# A minibinder for a Streptomyces DUF6193 protein

The target is a DUF6193 family natural product biosynthesis protein from Streptomyces xanthochromogenes.

Target sequence: MAEDLPHRTPQEDWEEVLALCRPPHRDGDEWTPTLWRLVQTASQDPLLRTLYPWIAVGQLHVARTADWLNKPDPYPSIAAAYGEFSVIAYPPGKGAVLLRTQSPAEAVAWTVNLIREEEFNKKA

Starting binder: MPQHEFMNFVAKKLSKKYSKKEIKKAKKKALKYSKDELKELGFELIKDVLSDKEIEEFIKLVDSNGGSNERQLRIIIIFLLRNIYYPKN

Co-folded model of the target and the binder:
Amino acid sequence: MAEDLPHRTPQEDWEEVLALCRPPHRDGDEWTPTLWRLVQTASQDPLLRTLYPWIAVGQLHVARTADWLNKPDPYPSIAAAYGEFSVIAYPPGKGAVLLRTQSPAEAVAWTVNLIREEEFNKKA
Amino acid sequence: MPQHEFMNFVAKKLSKKYSKKEIKKAKKKALKYSKDELKELGFELIKDVLSDKEIEEFIKLVDSNGGSNERQLRIIIIFLLRNIYYPKN
Repeated sequence: MAEDLPHRTPQEDWEEVLALCRPPHRDGDEWTPTLWRLVQTASQDPLLRTLYPWIAVGQLHVARTADWLNKPDPYPSIAAAYGEFSVIAYPPGKGAVLLRTQSPAEAVAWTVNLIREEEFNKKA
Repeated sequence: MPQHEFMNFVAKKLSKKYSKKEIKKAKKKALKYSKDELKELGFELIKDVLSDKEIEEFIKLVDSNGGSNERQLRIIIIFLLRNIYYPKN
């Protein structure tokens, strides 16, 4: 049971998502180069680097605990494709796009602010 | 079409076939399944819902997201199942 839970530390998960996106990229790969720019930026953010990342379907997601396969957090995700980043509101699948930008730094900052707001509201 | 939009399309179609209880059960299985079992689960979910062309596109999506790796395949399958059903919190 515990072996189905993937990781103990945020750093290990960041290393894995970076490895998934790391060059070289195949010719015609229209998603991974944009994701690479995103995860490089996101992995350096002081808040996000303390969280557990994962990549699903061209999107970067983050969670508070290593048990995120069982217990996700209601945080936005960032879709990356074609040089554009879209910050997408929780829940995935309902698709509210909160921001479209060509700046991975802007997408990360927007997401960080939304996460901080969510955590503040939980305490209210 | 962006990959997340196609995944949303697939999830919406699956929501019309499978109940919340069935999806919870599949998610519990996906957390413990081997790579081969995950492949079988994914195909069983979509085979009677998607057209042949849509199935082909789904397989390409899984492959492009690192689905040859067991852990990443599990993440993709769990994410699909979550897109069908999202409990608050």

All the structures and binding effects here are computed, and none is measured.

## Helix 5 and the target's proline-rich loop

We begin with R82→K and Y86→W in the binder's helix 5. R82 hydrogen-bonds to the backbone of target W68 and L69 and leans on L69 and P72, while Y86 lies against target Y90, P91 and P92. This mutant is predicted to be harmful, so the starting design remains our baseline. Lysine keeps only the bond to L69, and tryptophan loses Y90. One amino group probably cannot replace arginine's broad, multi-donor tip.

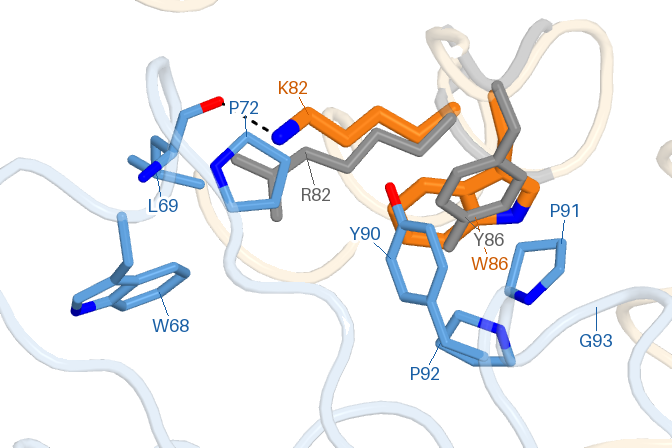
R82→K and Y86→W near target W68, L69 and Y90–P92, with old side chains gray, new ones orange and target residues blue. Here and below, any dashes link polar atoms that lie close in one sampled model; some don't hold up in repeat predictions, and the text doesn't count them.

Now Y86→W comes with N8→H and K32→N. Binder N8 bonds to the backbone of target G93, and K32 grazes target M1. The prediction is essentially unchanged, and the baseline stays. H8 keeps the bond, N32 has no lasting contact, and W86 reaches all three of tyrosine's partners. Tryptophan seems tolerable, which points toward R82→K as the earlier problem.

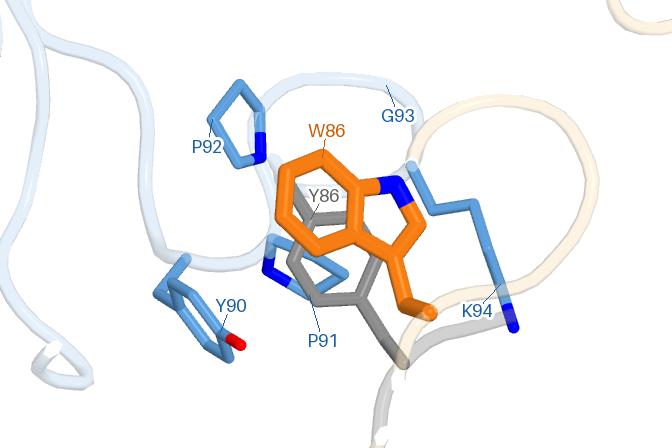
Y86→W beside target Y90, P91 and P92.

Next, F79→Y and N83→T. Binder F79 sits among target A56, V57, H61 and P92, and N83 brushes P92 and G93. The pair comes out ahead in the prediction and becomes the baseline. Y79 keeps the ring's contacts and adds a hydrogen bond to target Q59, while T83 stays peripheral. That bond is a plausible contributor, though neither substitution is tested alone.

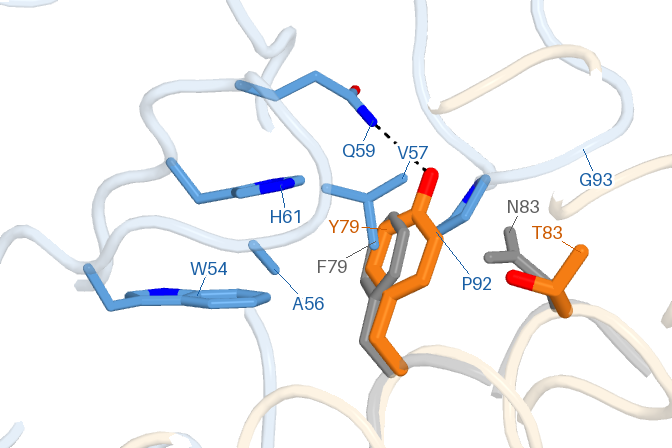
F79→Y and N83→T near target A56, V57, Q59, H61 and P92.

## Charges and rings along helix 5

Consider L61→Y, R71→E and Y86→F. Binder L61 touches target V57, and Y86 now touches P91 and K94. R71 forms salt bridges with target D13 and E16, despite lying against the positive R8. This combination is expected to hurt badly, and we drop it. The binder can no longer be placed reliably, so we have no new contacts to read. A glutamate facing two acids is the obvious suspect.

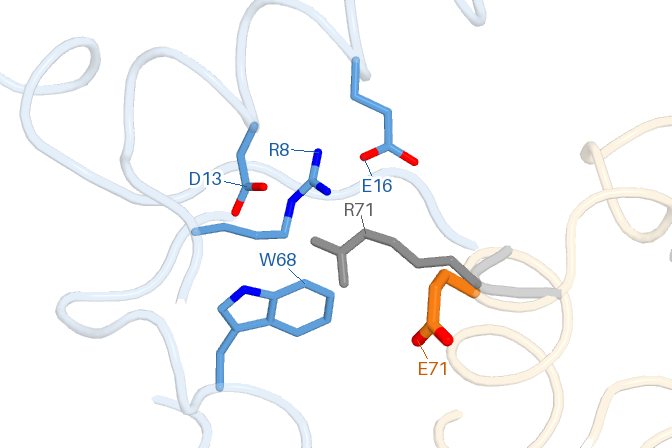
R71→E overlaid on the baseline pose, beside target R8, D13 and E16.

With R82→Y and T83→F, we replace the binder's arginine at target W68 and L69 and the threonine skimming P92 and G93. The mutant falls far behind in the prediction. Y82 bonds to target Y90 and touches P72 and P92, while F83 rests against P92 and G93. These contacts apparently cannot make up for the two lost backbone bonds.

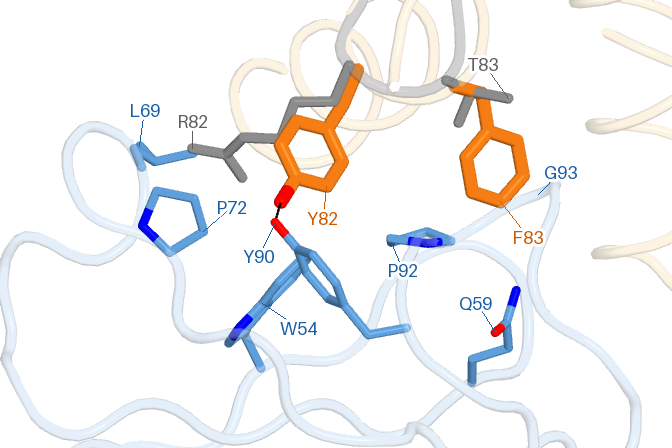
R82→Y and T83→F among target L69, P72, Y90, P92 and G93.

Then come Y79→H and Y86→N, at the binder tyrosines that meet target Q59 and its neighbors, and P91 and K94, respectively. Together they are predicted to be helpful, and both enter the baseline. H79 keeps target A56, V57 and P92 but gives up H61 and the Q59 bond, so that bond looks dispensable. N86 bonds to target Y90 and touches P91. Smaller polar residues may fit this edge better, but we cannot divide the credit.

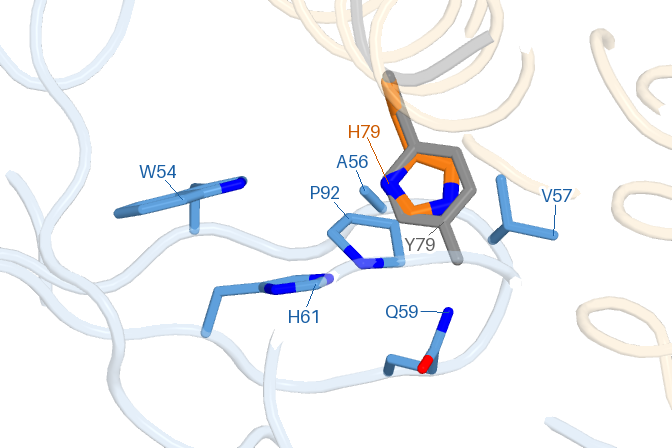
Y79→H beside target A56, V57, Q59, H61 and P92.

## Around target V57 and L69

Take M7→L, L31→R and I75→M. Binder M7 touches target V57, L31 touches L69 and N70, and I75 nestles against W54, A56 and W68. The predicted effect is harmful, and the baseline holds. L7 keeps V57, R31 trades nonpolar contact with L69 for hydrogen bonds to its backbone and N70, and M75 loses A56. Binder R82 also slips off the L69 side chain, so a looser hydrophobic fit may be the cost.

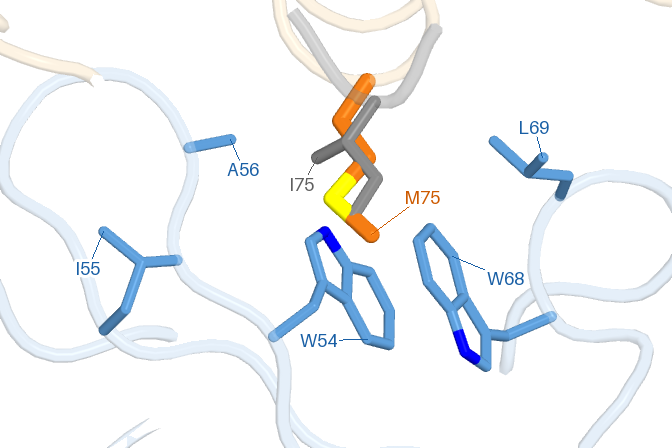
I75→M against target W54, A56 and W68.

What about N65→L and K88→L? Binder N65 bonds to the backbone of target V57 and G58, while K88 only skims P74 and Y90. The pair is predicted to be harmless, with no gain to carry forward. L65 now rests against V57, and L88 against P72 and Y90. Added nonpolar contact may offset the lost bonds.

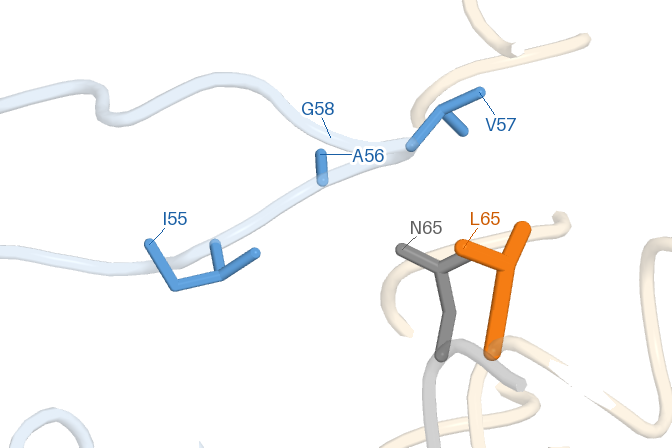
N65→L beside target V57 and G58.

M7→K and I78→L change the binder residues lying against target V57 and L69, respectively. This mutant comes out behind in the prediction and is set aside. Both new side chains keep their partners, so their own contacts explain little. Elsewhere, binder R82 loses its bond to target W68 and its side-chain contact with L69, which may matter more.

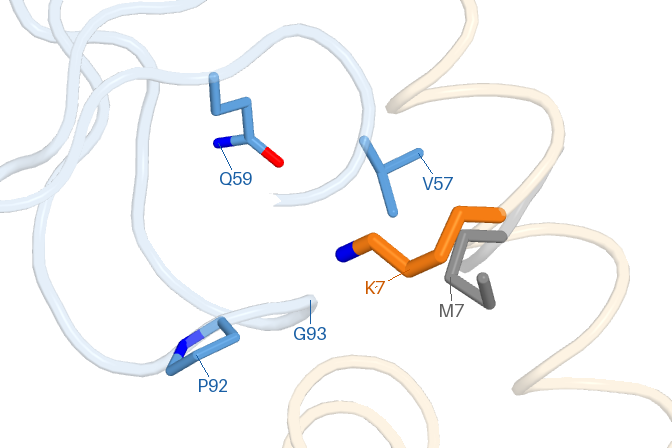
M7→K near target V57 and Q59.

## The acidic patch and the proline-rich loop

R71→G and N86→Y replace the binder's partners for target D13 and E16, and for Y90 and P91. We get a strongly harmful prediction and keep the baseline. No dependable binding arrangement emerges. Tyrosine at 86 works in earlier designs, so suspicion falls on glycine, which removes the salt bridges and tends to destabilize helices.

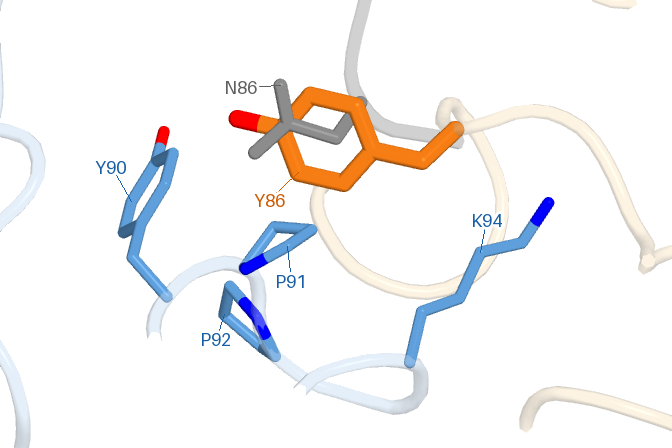
N86→Y overlaid on the baseline pose, near target Y90, P91, P92 and K94.

R71→V changes the same salt-bridging arginine, alongside T83→Q at a binder residue now touching target P92. The pair is expected to hurt a great deal and is discarded. Q83 reaches P92 and G93, but V71 makes no sustained contact. Three different replacements of R71 now accompany large predicted losses, suggesting that the acidic patch needs a long, positive partner.

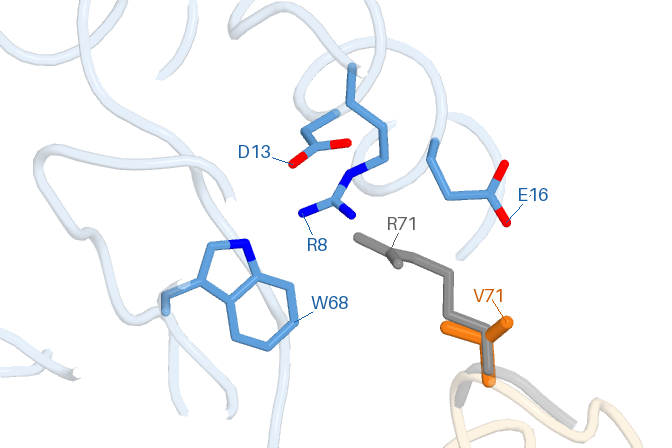
R71→V facing target R8, D13 and E16.

## The chain ends and the middle of helix 5

We turn to M1→F, N65→L and N89→Q. Binder M1 brushes target W31 and Y82, N65 has its two backbone bonds, and N89 has no regular partner. The mutant lands far behind in the prediction, leaving the baseline in place. F1 spreads over target A79, A80, A81 and S86, L65 touches W31 and V57, and Q89 reaches P91. Since N65→L appears in a neutral mutant, the chain ends may be responsible, though the contacts leave the cause unclear.

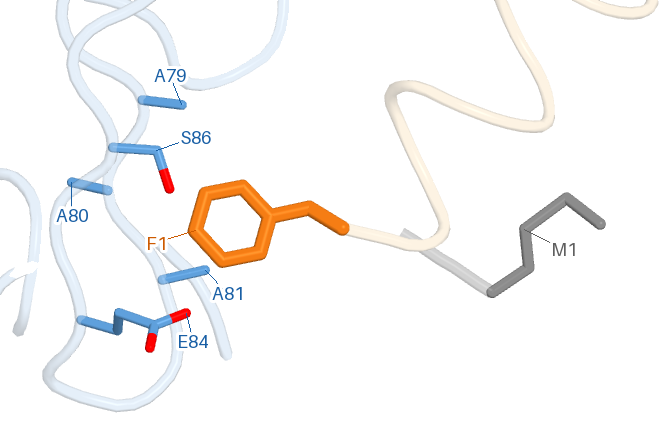
M1→F near target A79, A80, A81 and S86, with the old binder overlaid on the new pose.

Now M1→A joins I75→S, changing the loosely held first residue and the binder's isoleucine against target W54, A56 and W68. These are predicted to be very harmful, and neither is kept. A1 just grazes target Y82. S75 bonds to the I55 backbone and keeps W68, but loses W54 and A56. Serine is probably too small and polar to cover this greasy patch.

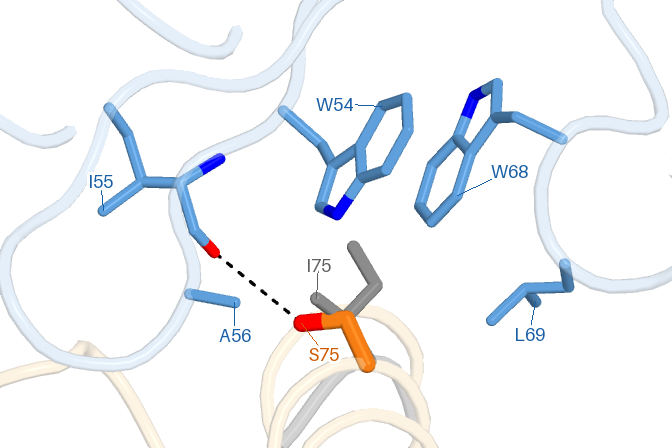
I75→S among target W54, I55, A56 and W68.

Here are P2→T, H79→F and R82→I. Binder P2 touches target W31, H79 touches A56, V57 and P92, and R82 holds the W68 and L69 backbone. The prediction puts this mutant well behind, by a large margin, and we leave it. T2 moves to target A81 and Y82, F79 adds W54 and H61, and I82 touches only P92. Phenylalanine is the starting residue at 79, so the missing arginine bonds are the likelier cause.

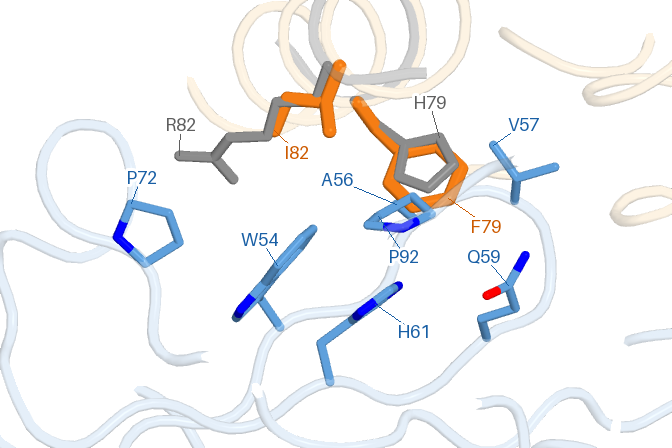
H79→F and R82→I near target W54, A56, V57, H61 and P92.

I75→R and R82→F alter both the binder's contact with the two target tryptophans and its backbone bonds to W68 and L69. They are expected to hurt severely, so the baseline stands. R75 finds a salt bridge to target E16 and keeps W54 and W68, but loses A56. F82 makes only glancing contacts. A new salt bridge apparently cannot repay the loss of both original side chains.

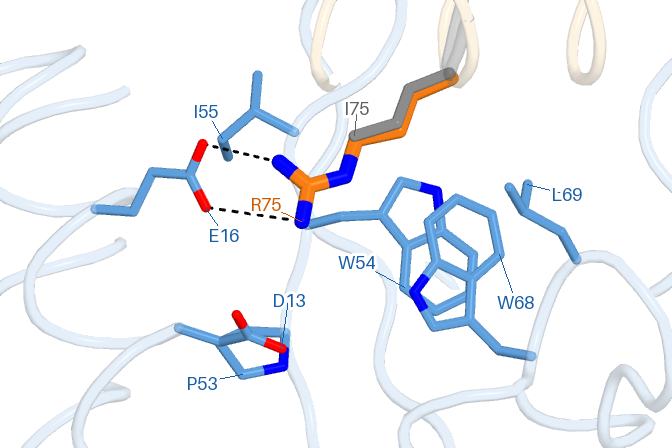
I75→R near target E16, W54 and W68.

## The rim of the interface

Our next mutant carries H4→Y, S64→Q and P87→W. Binder H4 lies against target Q59, A79 and I88, while S64 and P87 have no consistent partners. It is predicted to be helpful, and all three substitutions are kept. Y4 retains the same neighbors, Q64 reaches target W31, and W87 covers G93 and K94. The gain may come from widening the interface while preserving its center, though no substitution is isolated.

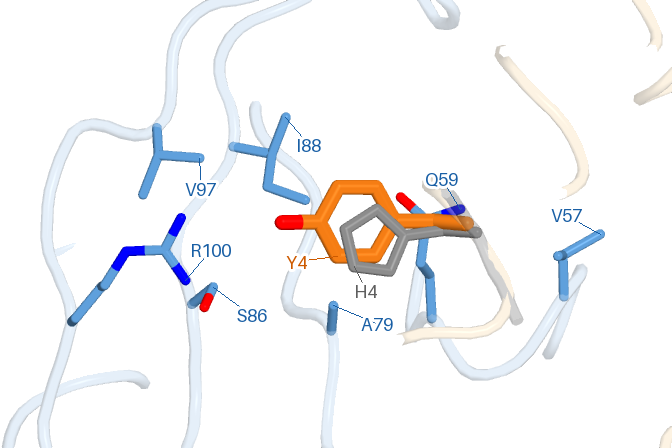
H4→Y beside target Q59, A79 and I88.

## What this target wants

That mutant is the best design overall, with a confidently modelled interface and a prediction far ahead of the start. It carries H4→Y, S64→Q, F79→H, N83→T, Y86→N and P87→W.

Final binder: MPQYEFMNFVAKKLSKKYSKKEIKKAKKKALKYSKDELKELGFELIKDVLSDKEIEEFIKLVDQNGGSNERQLRIIIIHLLRTIYNWKN

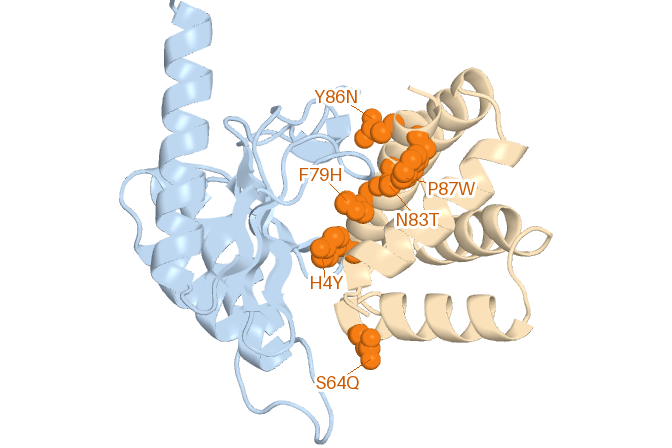
The final complex, with the target pale blue, the binder pale orange and side chains that differ from the start as orange spheres.

The predictions favor three anchors on binder helix 5: arginine at 71 for target D13 and E16, a branched hydrophobe like isoleucine at 75 for W54, A56 and W68, and arginine at 82 for the W68 and L69 backbone. Every mutant that changes one of them falls behind, although always with other substitutions present.

Around these anchors, the predictions favor keeping binder M7 and L61 against target V57, and L31 and I78 against L69. They also favor a ring at binder 79, with histidine there accompanied by asparagine at 86. The rim offers room to grow, with Y4, Q64 and W87 favored as a group.

What they disfavor is an acidic or short residue at binder 71, a small polar or charged one at 75, and a ring or hydrophobe at 82. New contacts elsewhere are not expected to compensate for losing an anchor.